# Shaping a minibinder against a rubrerythrin domain

The target was a rubrerythrin diiron-binding domain-containing protein from Eubacteriales.

Target sequence: MDNNHQIIITKRDRLLRAWENSMELVRDFQNYAQETQDDNNISKVFADYAKEEGTHASKFRELLHECQDKIIGQPYTTEL

Starting binder: SKELEEFIYKIMLEAFEKLEKGEYSQTEAKVVGADLAFQLFEKFGLSIEQLVQLIAAQIEAVQEFKASGGKISPKEQAKRLAKKFMKIMNQ

Predicted structure:
Amino acid sequence: MDNNHQIIITKRDRLLRAWENSMELVRDFQNYAQETQDDNNISKVFADYAKEEGTHASKFRELLHECQDKIIGQPYTTEL
Amino acid sequence: SKELEEFIYKIMLEAFEKLEKGEYSQTEAKVVGADLAFQLFEKFGLSIEQLVQLIAAQIEAVQEFKASGGKISPKEQAKRLAKKFMKIMNQ
Repeated sequence: MDNNHQIIITKRDRLLRAWENSMELVRDFQNYAQETQDDNNISKVFADYAKEEGTHASKFRELLHECQDKIIGQPYTTEL
Repeated sequence: SKELEEFIYKIMLEAFEKLEKGEYSQTEAKVVGADLAFQLFEKFGLSIEQLVQLIAAQIEAVQEFKASGGKISPKEQAKRLAKKFMKIMNQ
């Protein structure tokens, strides 16, 4: 196994995994906030944390772009 | 606008087609959808609440597409998602 690709988890791979996990948490926390609306305190925590995970996902995306690896499916909105 | 909706549709159609063909994993399709959501968020100055909704909508669309076992076509799912994106952006 030491393979070099090492199983080398490149910076890109770490960032991609972190971004994926953050995106899933955005969806989960948004759903949990809606599912717990009968308890305003819990619902608000999930809603606030969904937003925080959105900012984490945004940063990981920026870092992926800076790695100069292609992100899958990269047409840019500037073409609008 | 109609041009924006069609842009979203074409991007997601390609992702759903590749997912159907096995050329994309669910993760790869979700990355495409999330990157599109962030581009829209940045370009149009959307609220963080809208960004959260866009991310969730595209993740659910990918999962629904796979769970359908081929009963939802790539065109149908891309059309639904593009309309949902437009609704979120216009709220």

All structures and binding effects here were predicted from modelled interfaces, not measured.

## Helices 2 and 3 against the target's helices

The p.Val32Met/p.Leu51Thr variant, set against the starting binder, was predicted to bind far more weakly. Binder Val32 had rested on target Ile72, while binder Leu51 had no consistent partner. The variant could not be placed reliably, leaving the cause unclear. The starting binder remained the template, the best design so far.

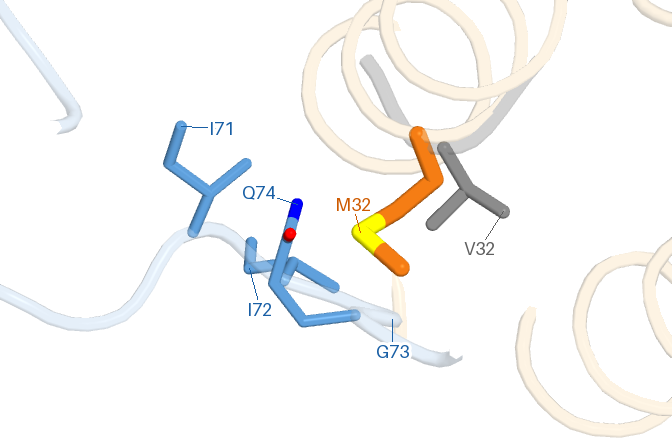
The p.Val32Met variant overlaid on the starting pose near target Ile72, with the old side chain gray, the new one orange and target residues blue. These views use one predicted model apiece and draw its polar contacts as dashes; only those that persist from model to model count as bonds in the text.

In round two, p.Val31Arg, p.Ile48Met and p.Glu60Asn strengthened predicted binding and entered the template. Binder Arg31 kept valine's contacts with target Leu16 and Trp19, reached Tyr76 and formed a salt bridge with Glu20. Arginine suits such mixed patches, having a greasy stem and a charged tip. Binder Met48 extended beyond target Lys51 to Gly54 and Thr55, and binder Asn60 added a hydrogen bond to target Arg27. Any of these could have contributed.

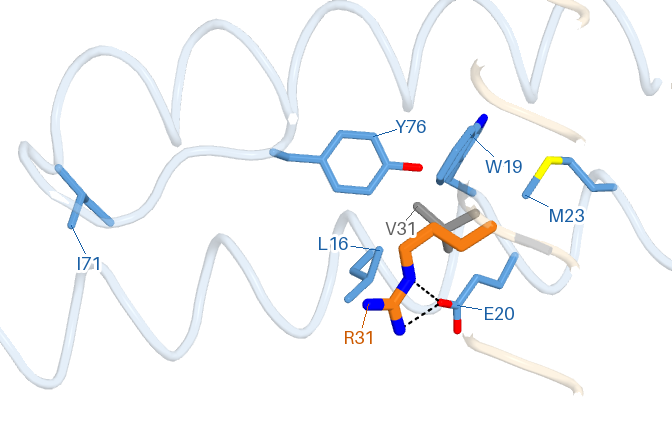
The p.Val31Arg mutation among target Leu16, Trp19, Glu20 and Tyr76.

The p.Arg31Phe/p.Met48Arg variant showed reduced predicted binding and was dropped. Binder Phe31 covered target Leu16 and Trp19 but could not pair with the charge on Glu20. Binder Arg48 gained a salt bridge to target Glu52 while leaving Gly54 and Thr55. The new contacts apparently did not repay the losses.

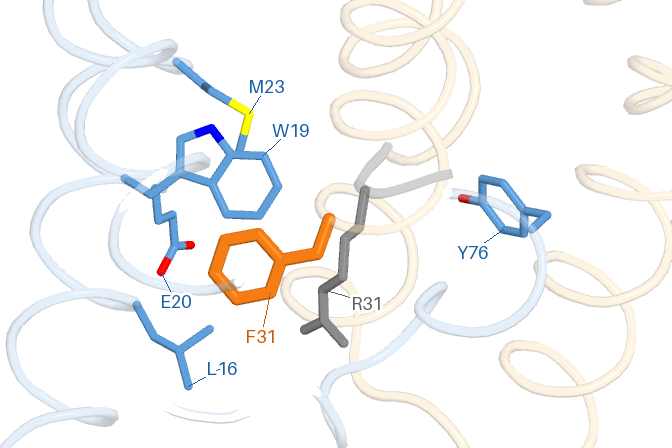
The p.Arg31Phe mutation beside target Leu16, Trp19, Glu20 and Met23.

## Around target Arg27 and Arg61

Compared with the template, the p.Phe7Lys/p.Gln63Asp variant was a stronger predicted binder, and both mutations were kept. Binder position 7 still lay against target Leu80. Binder Asp63 replaced a hydrogen bond to target Arg27 with a salt bridge, which may have outweighed repulsion from nearby target Glu24, though neither mutation was tried alone.

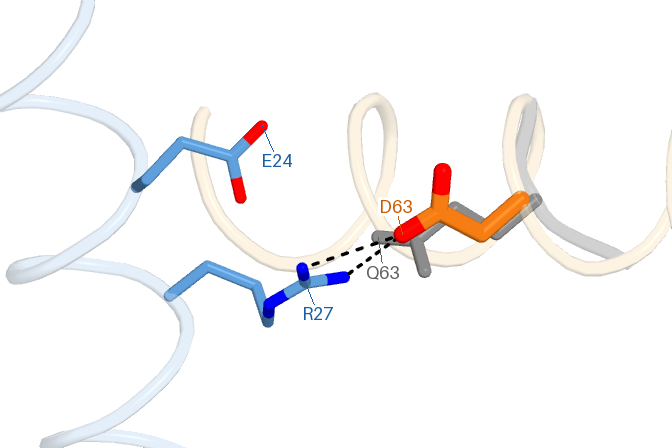
The p.Gln63Asp mutation with target Glu24 and Arg27.

In round five, p.Ile11Ser, p.Ile59Tyr and p.Asn60Tyr weakened predicted binding and were set aside. Binder Tyr59 touched the same residues as isoleucine had, but binder Tyr60 lost asparagine's hydrogen bonds to target Arg27 and Asn31. Binder Ser11 only grazed target Thr78 and Glu79.

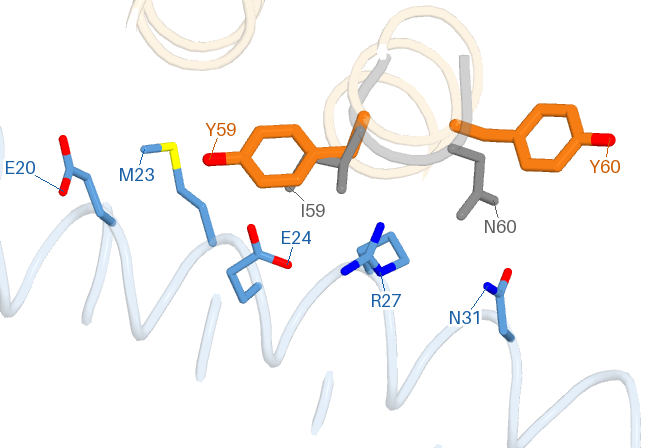
The p.Ile59Tyr and p.Asn60Tyr mutations near target Met23, Glu24, Arg27 and Asn31.

The p.Asp35Gln/p.Phe38Ile variant showed greatly reduced predicted binding, so the template stood. The binder's neutral Gln35 lost the salt bridge to target Arg61, and the bridge from binder Glu42 disappeared too. Binder Ile38, smaller than phenylalanine, no longer reached target Ala57. Charge pairing and packing may both have suffered.

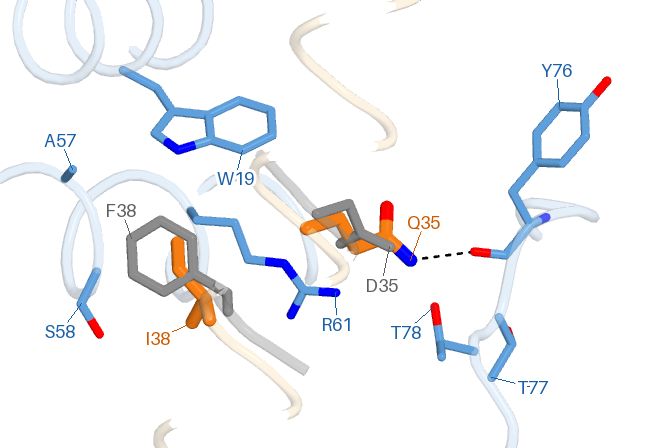
The p.Phe38Ile and p.Asp35Gln mutations with target Trp19, Ala57, Ser58 and Arg61.

The p.Ile11Ala/p.Lys30Asn/p.Ile59Asn variant was a weaker predicted binder than the template and went no further. Binder Ala11 still touched target Thr78, but binder Asn30 offered target Glu24 a hydrogen bond in place of a salt bridge. Binder Asn59 gained hydrogen bonds while giving up hydrophobic contact with target Met23.

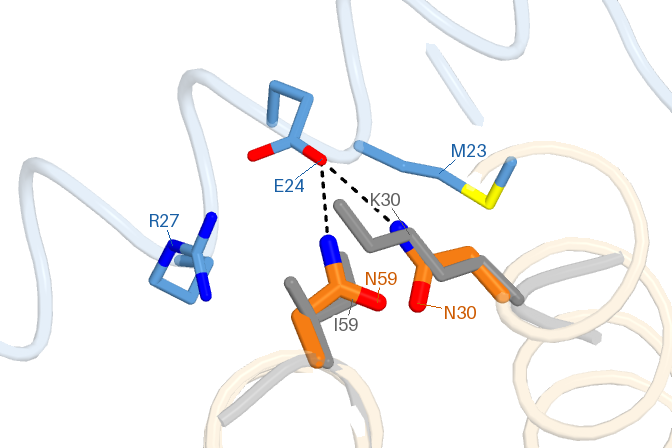
The p.Ile59Asn and p.Lys30Asn mutations facing target Met23, Glu24 and Arg27.

## The target's tail and the binder's third helix

In round eight, p.Lys30Ala, p.Asp35Ala and p.Gln39Ile lowered predicted affinity and were discarded. The alanines removed salt bridges to target Glu24 and Arg61. Binder Ile39 nestled against the target's tail but lost glutamine's hydrogen bond to the backbone of target Thr78. Extra packing seemingly could not replace these polar links.

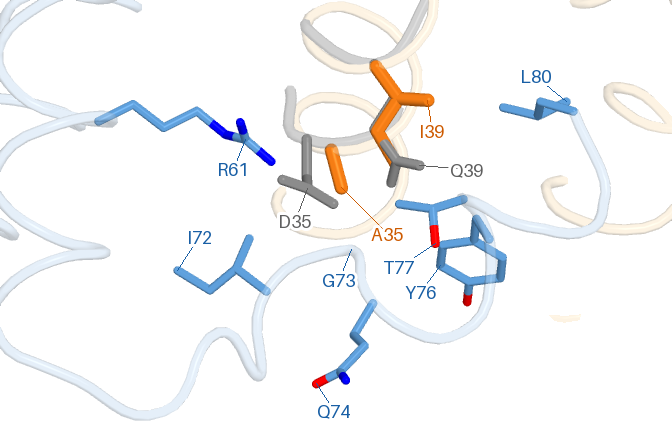
The p.Gln39Ile and p.Asp35Ala mutations near target Arg61, Gly73, Tyr76 and Leu80.

The p.Gln39Asp/p.Met48Gln/p.Glu49Thr variant showed essentially unchanged predicted binding, and the template stayed. Binder Asp39 left the target's tail for a salt bridge with target Arg61. Binder Gln48 and Thr49 hydrogen-bonded to target Lys51, while binder positions 48 and 52 lost packing. Gains and losses may have cancelled.

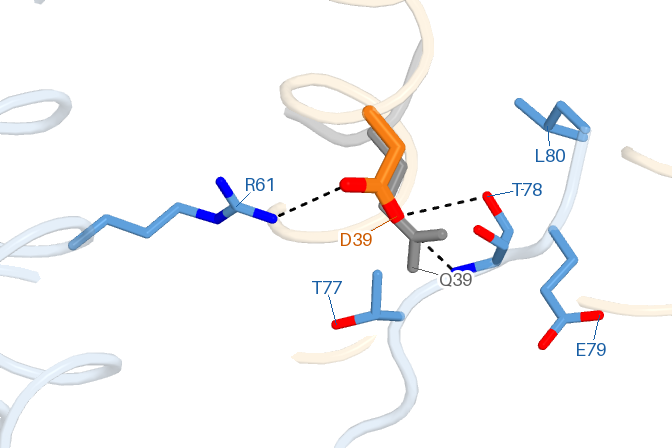
The p.Gln39Asp mutation with target Arg61, Thr78 and Leu80.

Set against the template, the p.Lys43Ser/p.Ile55Leu/p.Asn60Tyr variant was a far weaker predicted binder and was dropped. Binder Lys43 had held target Leu80, binder Ile55 had sat on target Met23 and Val26, and binder Asn60 had bonded to target Arg27 and Asn31. No dependable arrangement emerged for the variant, so its contacts offered no explanation.

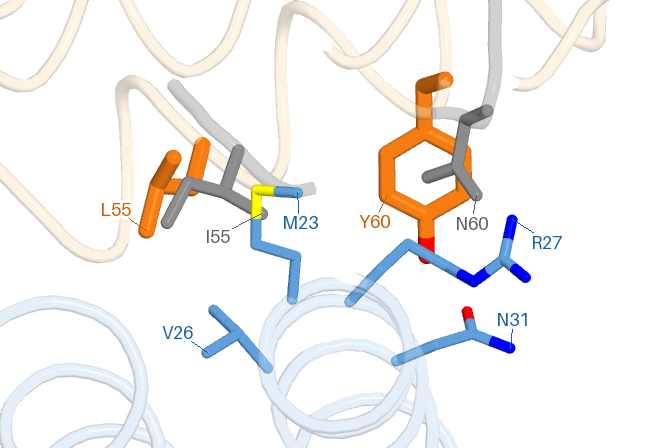
The p.Ile55Leu and p.Asn60Tyr mutations with target Met23, Val26, Arg27 and Asn31.

In round eleven, p.Leu36Phe, p.Glu49Lys and p.Ile59Thr left predicted binding about as it was and were not adopted. Binder Phe36 exchanged target Leu80 for Tyr76 and Thr77, while binder Thr59 retained only target Arg27. Binder position 49 merely brushed target Lys51 with either charge, perhaps explaining why the reversal was tolerated.

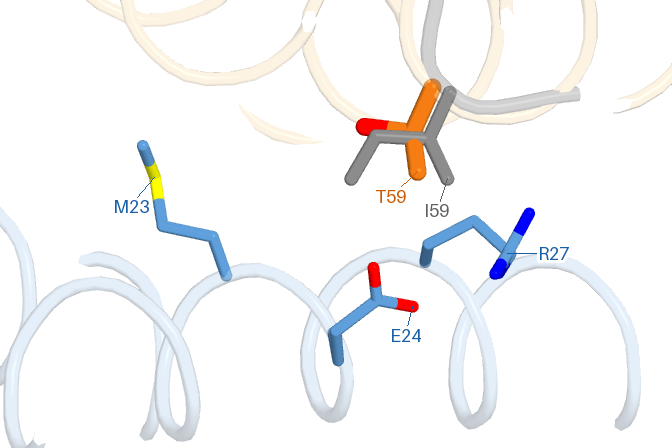
The p.Ile59Thr mutation beside target Met23, Glu24 and Arg27.

The p.Met48Asn/p.Asn60Glu variant showed sharply reduced predicted binding, leaving the template in place. Binder Asn48 fell short of target Gly54 and Thr55, and binder Glu60 kept the hydrogen bond to target Asn31 but not to Arg27. Binder Gln48 had shed the same packing in a variant that held level, so the contacts did not fully explain so large a drop.

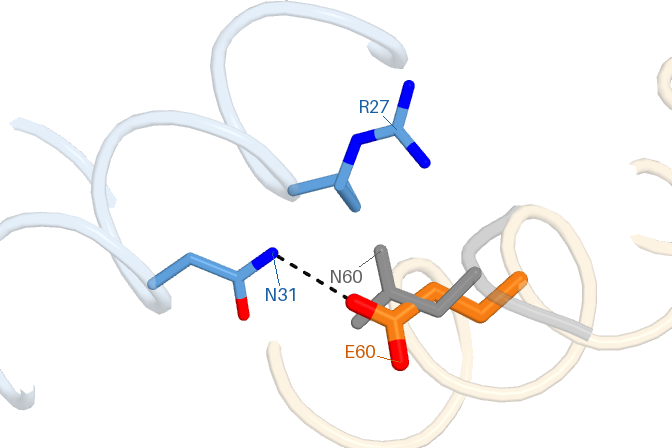
The p.Asn60Glu mutation near target Arg27 and Asn31.

## The patch around target Trp19

The p.Ala34Gly variant was a stronger predicted binder than the template and replaced it. Binder Ala34 had pressed against target Trp19 and Met23, which glycine hardly touched, while binder Phe38 now reached target Met23. Glycine usually costs helix stability, but removing the methyl group may have let the surfaces settle together.

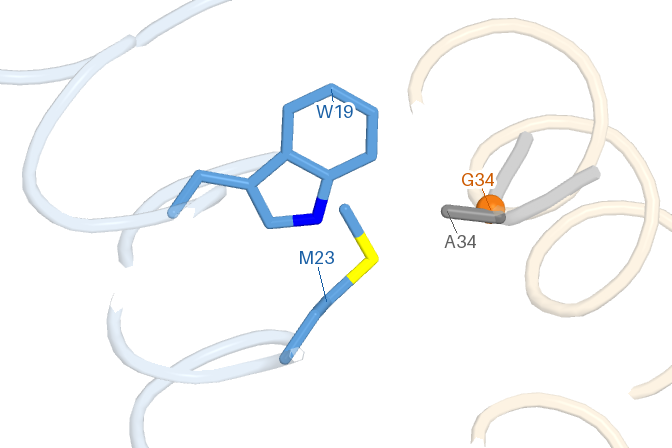
The p.Ala34Gly mutation opposite target Trp19 and Met23.

At the same position, p.Gly34Met greatly weakened predicted binding and was rejected. Methionine restored contact with target Trp19 and Met23, yet binder Met48 lost target Thr55. With glycine ahead of both alanine and methionine, the likely reading was that this spot had little room for a side chain.

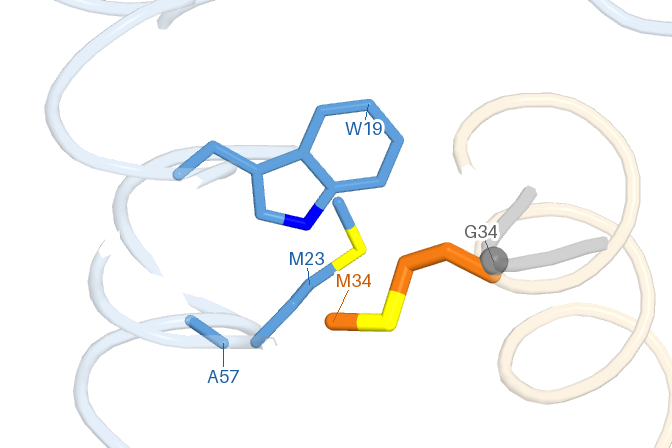
The p.Gly34Met mutation among target Trp19, Met23 and Ala57.

The p.Phe38Tyr/p.Asn60Phe variant showed lower predicted affinity and was not kept. Binder Tyr38 hydrogen-bonded to the target backbone at Gly54 and Ser58 but left Trp19 and Met23, possibly to accommodate its hydroxyl. Binder Phe60 lost the hydrogen bond to target Arg27 and only skimmed that residue.

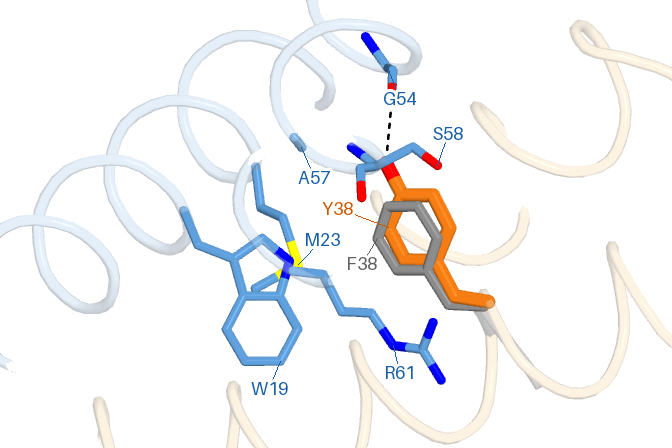
The p.Phe38Tyr mutation with target Trp19, Met23, Gly54, Ser58 and Arg61.

The p.Arg31Asn/p.Asp35Ile/p.Phe38Tyr variant was predicted to bind far more weakly than the template, which stayed. Binder Asn31 and Ile35 still touched target Glu20 and Arg61, respectively, but neutral side chains could not preserve the salt bridges. Binder Tyr38 again missed target Trp19 and Met23.

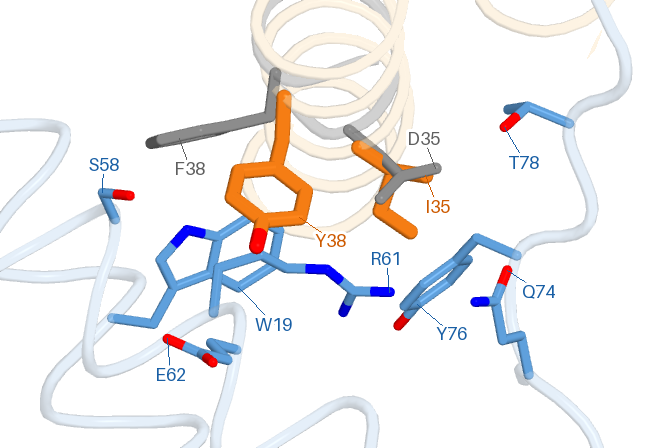
The p.Phe38Tyr and p.Asp35Ile mutations near target Trp19, Ser58, Arg61 and Tyr76.

In round seventeen, p.Arg31Lys left predicted binding roughly unchanged, and the template kept arginine. Binder Lys31 lay against target Trp19 and Glu20 without the salt bridge or the contacts with target Leu16 and Tyr76. This suggested that a long, positive side chain mattered more than those particular contacts.

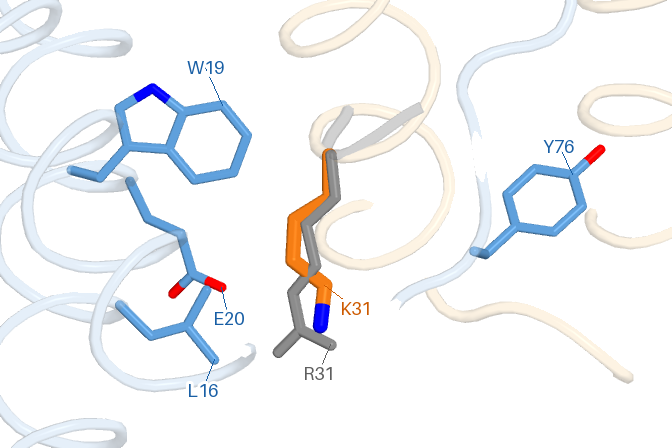
The p.Arg31Lys mutation with target Leu16, Trp19, Glu20 and Tyr76.

## What this target wants from a binder

The best design carried p.Phe7Lys, p.Val31Arg, p.Ala34Gly, p.Ile48Met, p.Glu60Asn and p.Gln63Asp. Its interface was modelled with confidence, and its predicted binding was far better than the starting binder's.

Final sequence: SKELEEKIYKIMLEAFEKLEKGEYSQTEAKRVGGDLAFQLFEKFGLSMEQLVQLIAAQINAVDEFKASGGKISPKEQAKRLAKKFMKIMNQ

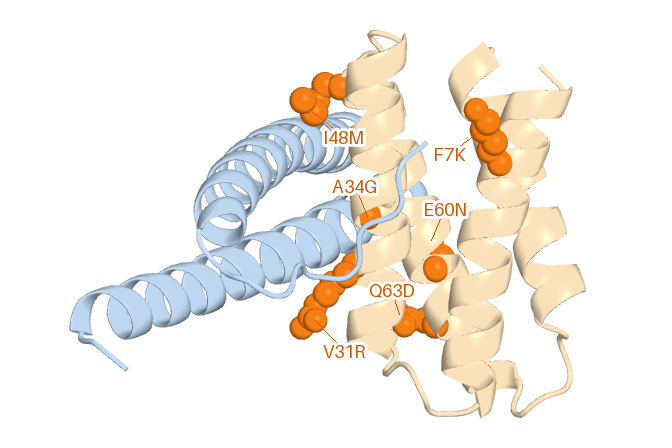
The final complex, with the target pale blue, the binder pale orange and side chains that differ from the start as orange spheres.

On binder helix 2, the predictions favored glycine at 34 and phenylalanine at 38 over target Trp19 and Met23, surrounded by complementary charges: lysine at 30 for target Glu24, arginine or lysine at 31 near target Glu20, and acids at 35 and 42 for target Arg61.

On helix 3, they favored methionine at 48 along target Lys51, Gly54 and Thr55, with asparagine at 60 and aspartate at 63 engaging target Arg27. Binder Val52, Ile55 and Ile59 supplied hydrophobic packing between these sites. Binder positions 36, 39, 48, 49 and 59 tolerated some changes in combination.

The predictions argued against bulk at binder position 34 and, less certainly, against neutralizing 30, 31 or 35, replacing Phe38, or putting an aromatic ring at 60. Only positions 31 and 34 were ever mutated alone, so the other preferences were inferred from combinations.